# Side-chain swaps in a minibinder against a four-helix bundle

The target is a four-helix bundle protein from the Microgenomates group, or possibly one domain of it. Its binding site takes in a stretch near the N-terminus, a central helix with the loop that follows, and a face of the C-terminal helix.

Target sequence: MISTKQRLEDRLPILLRSVVRLCKKYQTELIAKRIIPQLVASIGSIGANYQEATAAMSKKDFVKCLKIARKEARESIIWLEGMDELSDGADKQIPEITQEVKEVSYILTSIISKTES

The binder is a 66-residue miniprotein that lays two helices against this site.

Starting binder: MSDEEKELLKVLKQILKDLEEEYKKYAKKSPNDPDAAREADMVELIIEDIKFIIKKHLEKLEEKKQ

Co-folded model of the target and the binder:
């Protein structure tokens, strides 16, 4: 039996697409127009910095790139909390995306911690 | 090829070894411990991430030979 596991390289593009779809639902909301650019940018930066980490040429650069990706993950949670308030907590997609970002942040932290010890 | 790249690859391989040991510990406990089962699942995902990163590193070294 062959088991398929989703690693960050596969999960991060899916996460970005999910966030874009979420943002499309709110694109005409006045306050959401202020949140959406920040949320999309921070989510995209997670993947971009993770890809830079996979191409890093030193331990120092590897850790730096992962720390930036984690910073972007933590920032995106703030923007997702803002989106959740706009929906009055009624949009189940928002907490699902937030949980995925939290899991990404946990994975990045584990790798950073093991690289630094 | 560089000393820094060799050092990073060595670190990644050690992380993989440590994670595989952690996985075995959690997997042994997991039939009767739901917290251990969750930890085993998470460690397994991180193992796959580290394997991917090692693979990318090795592919880069192969390209430099050309």
């Amino acid at each position: 039996m062959i088991s398929t596991k989703q690693r960050l390289e596969d999960r991060l593009p899916i996460l970005l697409r999910s966030v874009v779809r979420l943002c499309k639902k709110y694109q005409t909301e006045l306050i959401a127009k202020r949140i959406i650019p920040q949320l999309v940018a921070s989510i995209g930066s997670i993947g971009a910095n993770y890809q830079e980490a996979t191409a890093a040429m030193s331990k120092k650069d590897f850790v730096k790139c992962l720390k930036i990706a984690r910073k972007e993950a933590r920032e995106s949670i703030i923007w997702l909390e803002g989106m959740d308030e706009l929906s009055d907590g009624a949009d189940k997609q928002i907490p699902e995306i937030t949980q995925e970002v939290k899991e990404v942040s946990y994975i990045l932290t584990s790798i950073i911690s093991k690289t630094e010890s | 090829m560089s000393d820094e790249e060799k050092e990073l690859l060595k670190v990644l391989k050690q992380i993989l070894k440590d994670l595989e040991e952690e996985y075995k510990k959690y997997a042994k406990k997991s039939p009767n411990d739901p917290d251990a089962a969750r930890e085993a699942d998470m460690v397994e995902l991180i193992i796959e991430d580290i394997k991917f990163i090692i693979k990318k590193h090795l592919e880069k070294l192969e390209e430099k030979k050309q």

Every structure and outcome here is computed, with the predicted interface as the basis for judgment, and nothing is measured. Each variant is built on the incumbent, the best design so far, and its swaps are kept only if it does better. All swaps are in the binder.

## p.Leu19Phe

Problem: Leu19, in the binder's first helix, rests against target Lys114. Would you expect p.Leu19Phe to help this binder engage the target?

Solution: Yes, it is predicted to help, and this variant becomes the incumbent. Phe19 keeps target Lys114 and also reaches Ser110 and Ile111. The broad ring probably covers more of the C-terminal helix, including the greasy stem of the lysine.

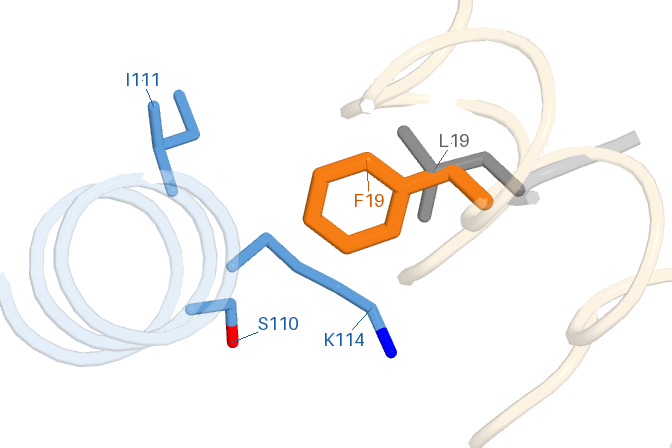
The p.Leu19Phe swap, old side chain in gray and new in orange, with target Ser110, Ile111 and Lys114 in blue. Throughout, dashed lines are the polar contacts of just the one model drawn; only those that persist from model to model count as bonds in the text.

## p.Leu61Val

Problem: Leu61, late in the binder's second helix, has no lasting contact with the target. What happens to binding with p.Leu61Val?

Solution: Predicted binding stays about level, so Leu61 remains. Valine makes no lasting contact either, which likely explains the indifference.

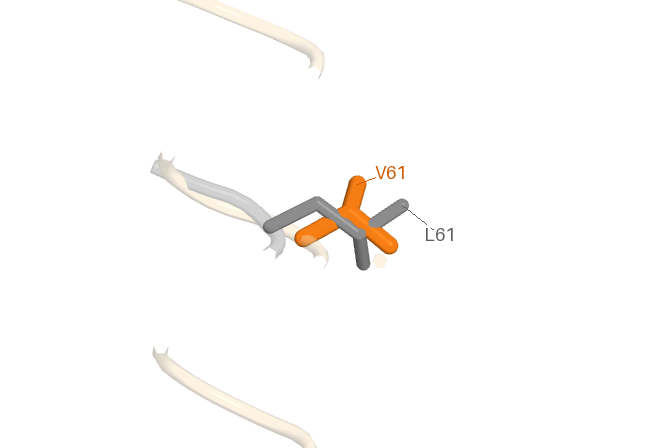
The p.Leu61Val swap, with no target residue near enough to draw.

## p.Glu22Asp and p.His57Gln

Problem: Binder Glu22, in the first helix, forms a salt bridge with target Lys114, while His57, in the second, grazes target Thr54 and Ala56. How does a variant with p.Glu22Asp and p.His57Gln fare against the incumbent?

Solution: It is predicted to fare better, and both swaps join Phe19 in the new incumbent. Asp22 preserves the salt bridge, and Gln57 hydrogen-bonds to the backbone of target Thr54 and Ala56. Binder Lys60 also bonds to the Ala56 backbone and Ile53 meets target Tyr50, though Lys56 loses a hydrogen bond to target Thr54. Glutamine's flexible amide plausibly suits the exposed backbone where the target's helix ends, but the credit belongs to the pair.

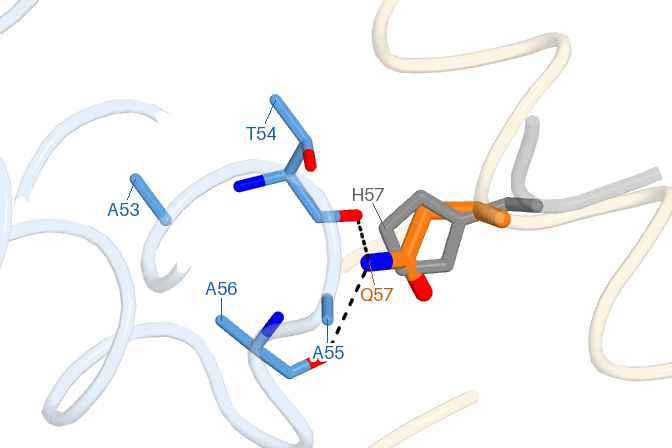
The p.His57Gln swap beside target Ala53, Thr54, Ala55 and Ala56.

## p.Asp18Glu

Problem: Asp18, in the binder's first helix, lies against target Lys114. What is p.Asp18Glu likely to do to binding?

Solution: Next to nothing, the prediction says, and Asp18 stays. Glutamate touches the same lysine with the same charge, so its extra length seems to add little.

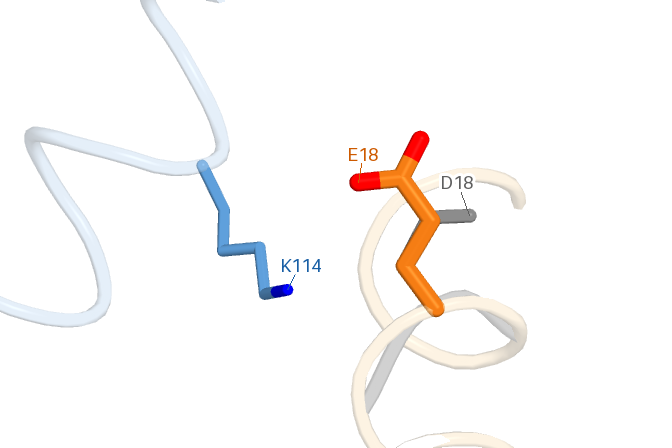
The p.Asp18Glu swap beside target Lys114.

## p.Leu8Trp

Problem: Binder Leu8, early in the first helix, nestles among target Ala56, Ser58 and Phe62. Would you expect p.Leu8Trp to help engagement?

Solution: No, it is predicted to hinder engagement, and it is set aside. Trp8 bonds to the backbone of target Ala56 and spreads over Met57, Ser58, Lys59 and Phe62. However, binder Leu12 loses target Phe62, and binder Lys60 loses its bond to Ala56. The bulky ring may win its contacts at its neighbours' expense.

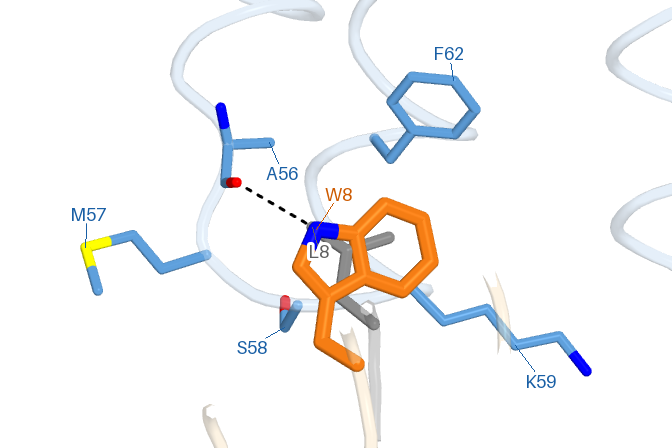
The p.Leu8Trp swap with target Ala56, Met57, Ser58, Lys59 and Phe62.

## p.Ile15Leu and p.Gln57Tyr

Problem: Binder Ile15, midway along the first helix, touches target Lys114, and Gln57 bonds to the backbone of target Thr54 and Ala56. What happens to binding with p.Ile15Leu and p.Gln57Tyr?

Solution: Predicted binding deteriorates, and neither swap is kept. Leu15 adds target Thr115, but Tyr57 only brushes target Ala56. Binder Lys60 loses its backbone bond too, and Ile50 parts from target Ile111. The missing hydrogen bonds are a plausible cause, though either swap could contribute.

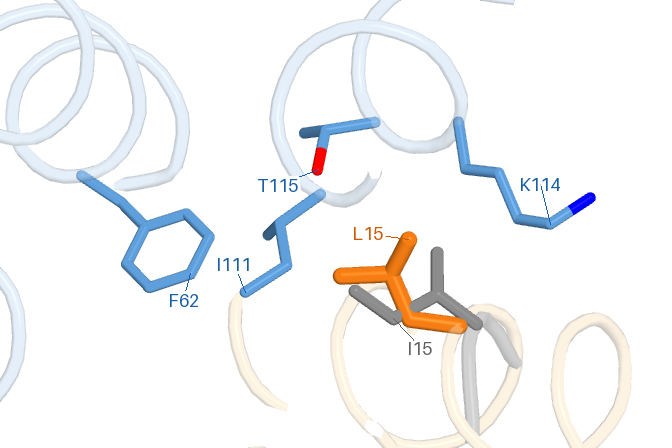
The p.Ile15Leu swap with target Phe62, Ile111, Lys114 and Thr115.

## p.Lys64Asn

Problem: Lys64, near the binder's C-terminus, just skims target Met57. How does the p.Lys64Asn variant compare with the incumbent?

Solution: It fares about equally in the prediction, so Lys64 stays. Asparagine has no lasting contact with the target, and the lysine's faint touch was probably worth little.

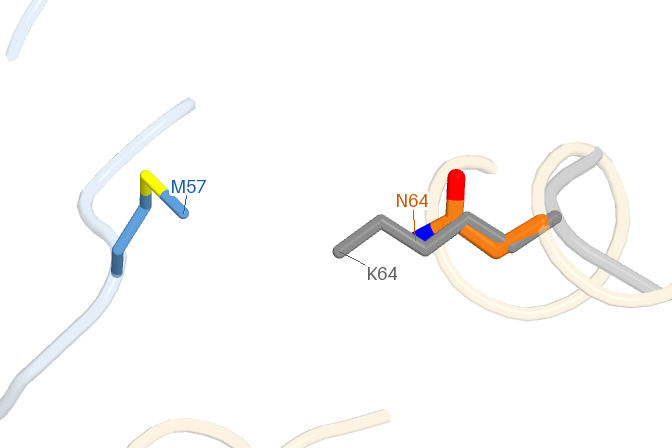
The p.Lys64Asn swap near target Met57.

## p.Leu8Trp and p.Ile15Val

Problem: Binder Leu8 sits against target Ala56, Ser58 and Phe62, and Ile15 against target Lys114. What are p.Leu8Trp and p.Ile15Val together likely to do to binding?

Solution: They are predicted to diminish it, and the incumbent stands. Both new side chains reach target Thr115, yet binder Leu12 again loses target Phe62 and Lys60 its backbone bond. Since tryptophan alone is also unfavorable, it is the likelier cause, and the smaller valine does not rescue it.

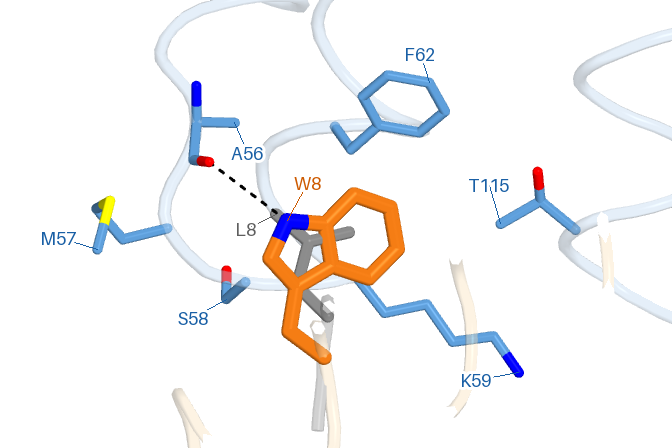
The p.Leu8Trp swap with target Ala56 through Lys59, Phe62 and Thr115.

## p.Asp49Val

Problem: Asp49, in the binder's second helix, touches target Leu8 and hydrogen-bonds to its backbone. Would you expect p.Asp49Val to help engagement?

Solution: No, modelled engagement seems unaffected, and Asp49 is retained. Valine gives up the hydrogen bond but lies against target Leu8, Tyr50 and Ile111. Nonpolar contact apparently makes up for the lost polar one.

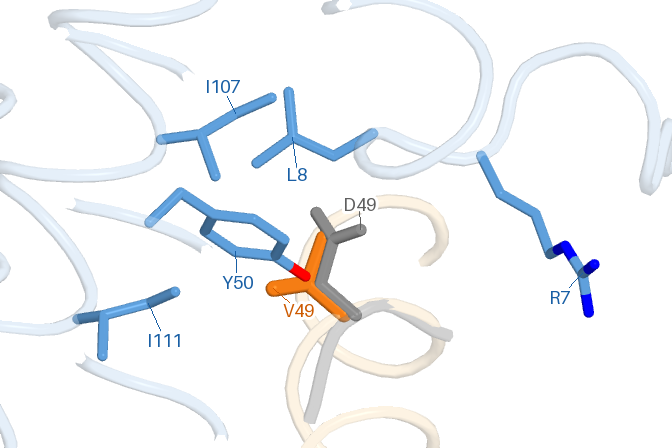
The p.Asp49Val swap with target Arg7, Leu8, Tyr50, Ile107 and Ile111.

## p.Glu39Pro

Problem: Glu39, early in the binder's second helix, hydrogen-bonds to target Tyr106. What happens to binding with p.Glu39Pro?

Solution: It deteriorates in the prediction, so Glu39 stays. Proline makes no lasting target contact, and its side chain cannot accept a bond from the tyrosine hydroxyl. It also lacks the backbone NH that helices rely on, so local strain may add to the loss.

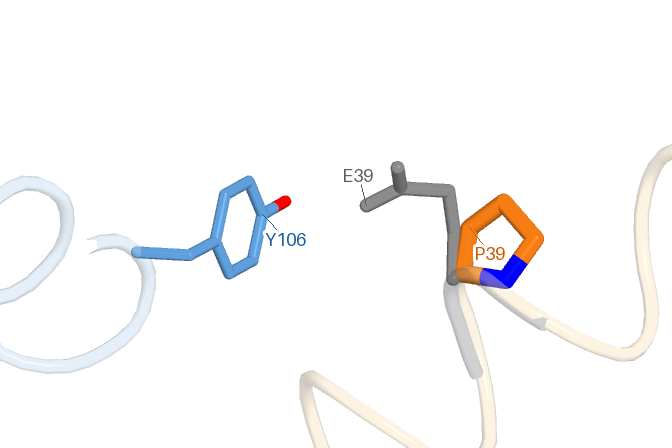
The p.Glu39Pro swap near target Tyr106.

## p.Ile50Phe and p.Gln57Val

Problem: In the binder's second helix, Ile50 leans on target Ile111, and Gln57 bonds to the backbone of target Thr54 and Ala56. How does a variant with p.Ile50Phe and p.Gln57Val fare?

Solution: It is predicted to fare far worse, and both swaps are dropped. Phe50 adds target Phe62, but Val57 cannot form side-chain hydrogen bonds and hardly reaches target Thr54. Binder Leu8, Met42 and Ile46 lose target Ala56, Ile107 and Ile111, respectively. A large ring may pry at the core while a polar anchor disappears, but the two effects cannot be separated.

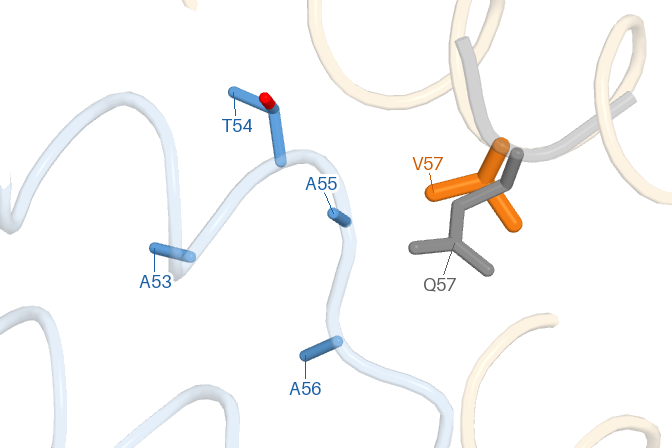
The p.Gln57Val swap beside target Ala53, Thr54, Ala55 and Ala56.

## p.Met42Tyr and p.Lys64Asn

Problem: Met42, in the binder's second helix, lies across target Glu103, Tyr106 and Ile107, while Lys64 skims target Met57. What are p.Met42Tyr and p.Lys64Asn likely to do to binding?

Solution: Little change is predicted, and neither is adopted. Tyr42 keeps target Glu103 and Tyr106 but loses Ile107, and Asn64 has no lasting partner. Because p.Lys64Asn is also neutral alone, tyrosine appears to be a fair substitute for methionine here.

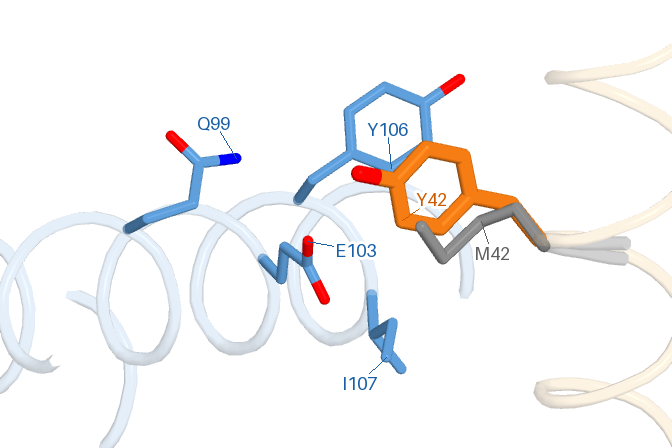
The p.Met42Tyr swap with target Gln99, Glu103, Tyr106 and Ile107.

## p.Gln14Arg

Problem: Gln14, in the binder's first helix, makes no persistent target contact. Would you expect p.Gln14Arg to help engagement?

Solution: No, predicted engagement is about the same, and Gln14 remains. Arginine bonds to the backbone of target Lys114 and Thr115, but also brings its positive charge close to target Lys59. The repulsion may cancel the gain.

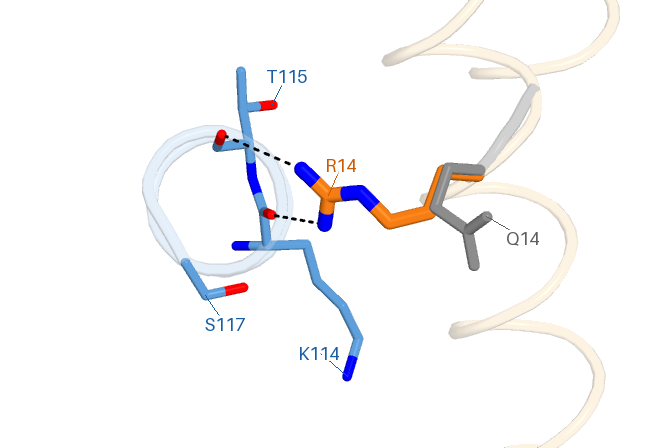
The p.Gln14Arg swap with target Lys114, Thr115 and Ser117.

## p.Glu48Ser

Problem: Glu48, in the binder's second helix, rests against target Arg7. What happens to binding with p.Glu48Ser?

Solution: Computed binding stays about level, and Glu48 is kept. Serine scarcely reaches the arginine. Despite the opposite charges, the original contact is not modelled as a salt bridge, so there may be little to lose.

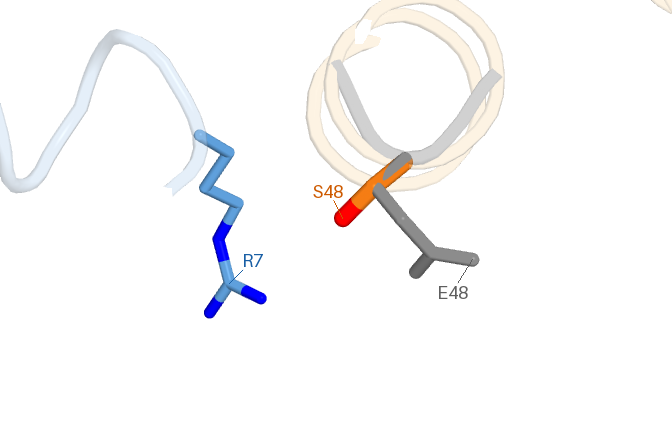
The p.Glu48Ser swap near target Arg7.

## p.Ile15Val and p.Phe52Leu

Problem: Binder Ile15 touches target Lys114, and Phe52, in the second helix, covers target Arg7 and Glu9. How does a variant with p.Ile15Val and p.Phe52Leu fare?

Solution: It is predicted to fare about equally, leaving the incumbent in place. Val15 adds target Thr115, while Leu52 keeps target Glu9 but lets go of Arg7. Binder Lys56 leaves target Thr54 and forms a salt bridge with Glu9. These gains and losses may simply balance.

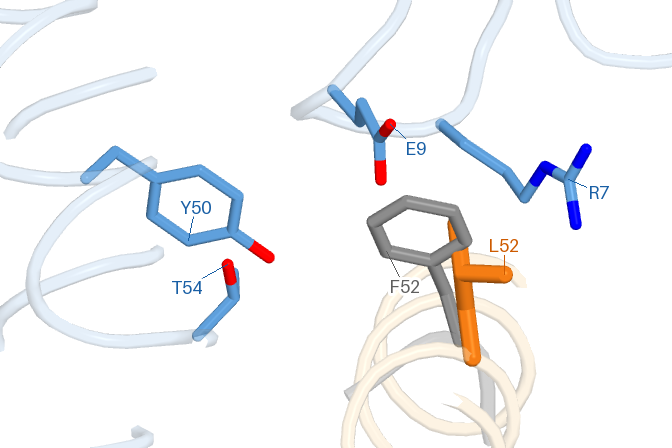
The p.Phe52Leu swap with target Arg7, Glu9, Tyr50 and Thr54.

## p.Val11Tyr

Problem: Val11, in the binder's first helix, lightly brushes target Lys59 and Thr115. What is p.Val11Tyr likely to do to binding?

Solution: It is predicted to diminish binding, so Val11 stays. Tyrosine settles against both residues and bonds to the backbone of target Lys114 and Thr115. These added contacts do not explain the decline.

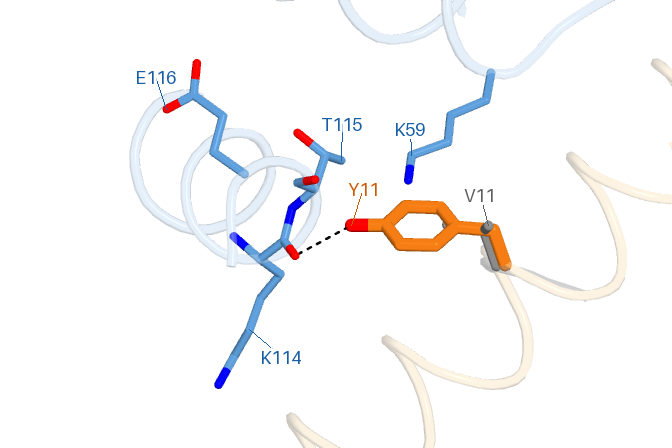
The p.Val11Tyr swap with target Lys59, Lys114, Thr115 and Glu116.

## p.Leu12Ala and p.Gln57His

Problem: Leu12, in the binder's first helix, touches target Phe62, and Gln57 bonds to the backbone of target Thr54 and Ala56. Would you expect p.Leu12Ala and p.Gln57His to help engagement?

Solution: No, they are predicted to hinder it, and neither is kept. Ala12 falls short of target Phe62, His57 merely grazes target Ala56, and binder Lys60 loses its backbone bond. Lost nonpolar contact and lost hydrogen bonds could each be responsible.

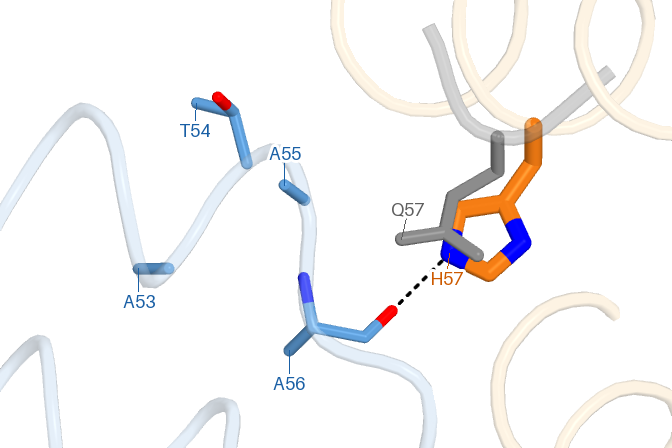
The p.Gln57His swap beside target Ala53, Thr54, Ala55 and Ala56.

## What this target wants from a binder

The best design carries p.Leu19Phe, p.Glu22Asp and p.His57Gln. It is predicted to bind far better than the starting design, and its interface is modelled with confidence.

Final binder: MSDEEKELLKVLKQILKDFEEDYKKYAKKSPNDPDAAREADMVELIIEDIKFIIKKQLEKLEEKKQ

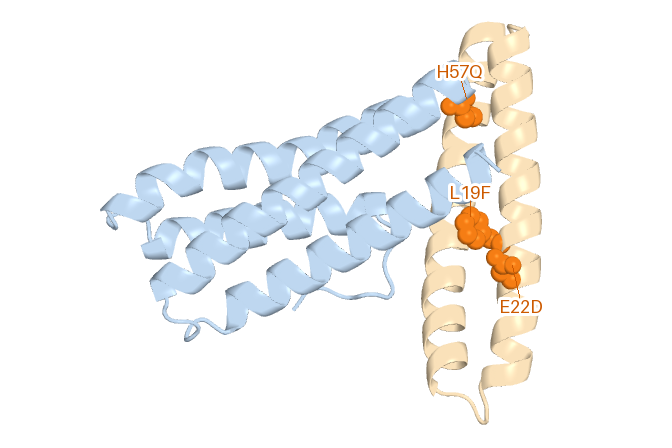
The final complex, target in pale blue and binder in pale orange, with side chains that differ from the start as orange spheres.

The predictions favor a nonpolar core of well-fitted side chains. Binder Leu8, Leu12 and Ile53 gather around target Phe62, while Ile46 and Ile50 meet target Ile111. An aromatic ring at binder position 19 suits target Ser110, Ile111 and Lys114, and is the only swap predicted to help on its own.

Around that core, they favor polar partners: an acid at binder position 22 for target Lys114, Glu39 for target Tyr106, and Gln57 with Lys60 for the backbone at target Thr54 and Ala56. Every variant that replaces Gln57 is predicted to be worse, although each also carries a second swap. Binder positions 14, 18, 42, 48, 49, 61 and 64 appear to tolerate the substitutions tried.

The predictions discourage tryptophan at binder position 8, tyrosine at 11, proline at 39 and, above all, Phe50 combined with Val57. A larger side chain with more contacts does not reliably give a better predicted binder.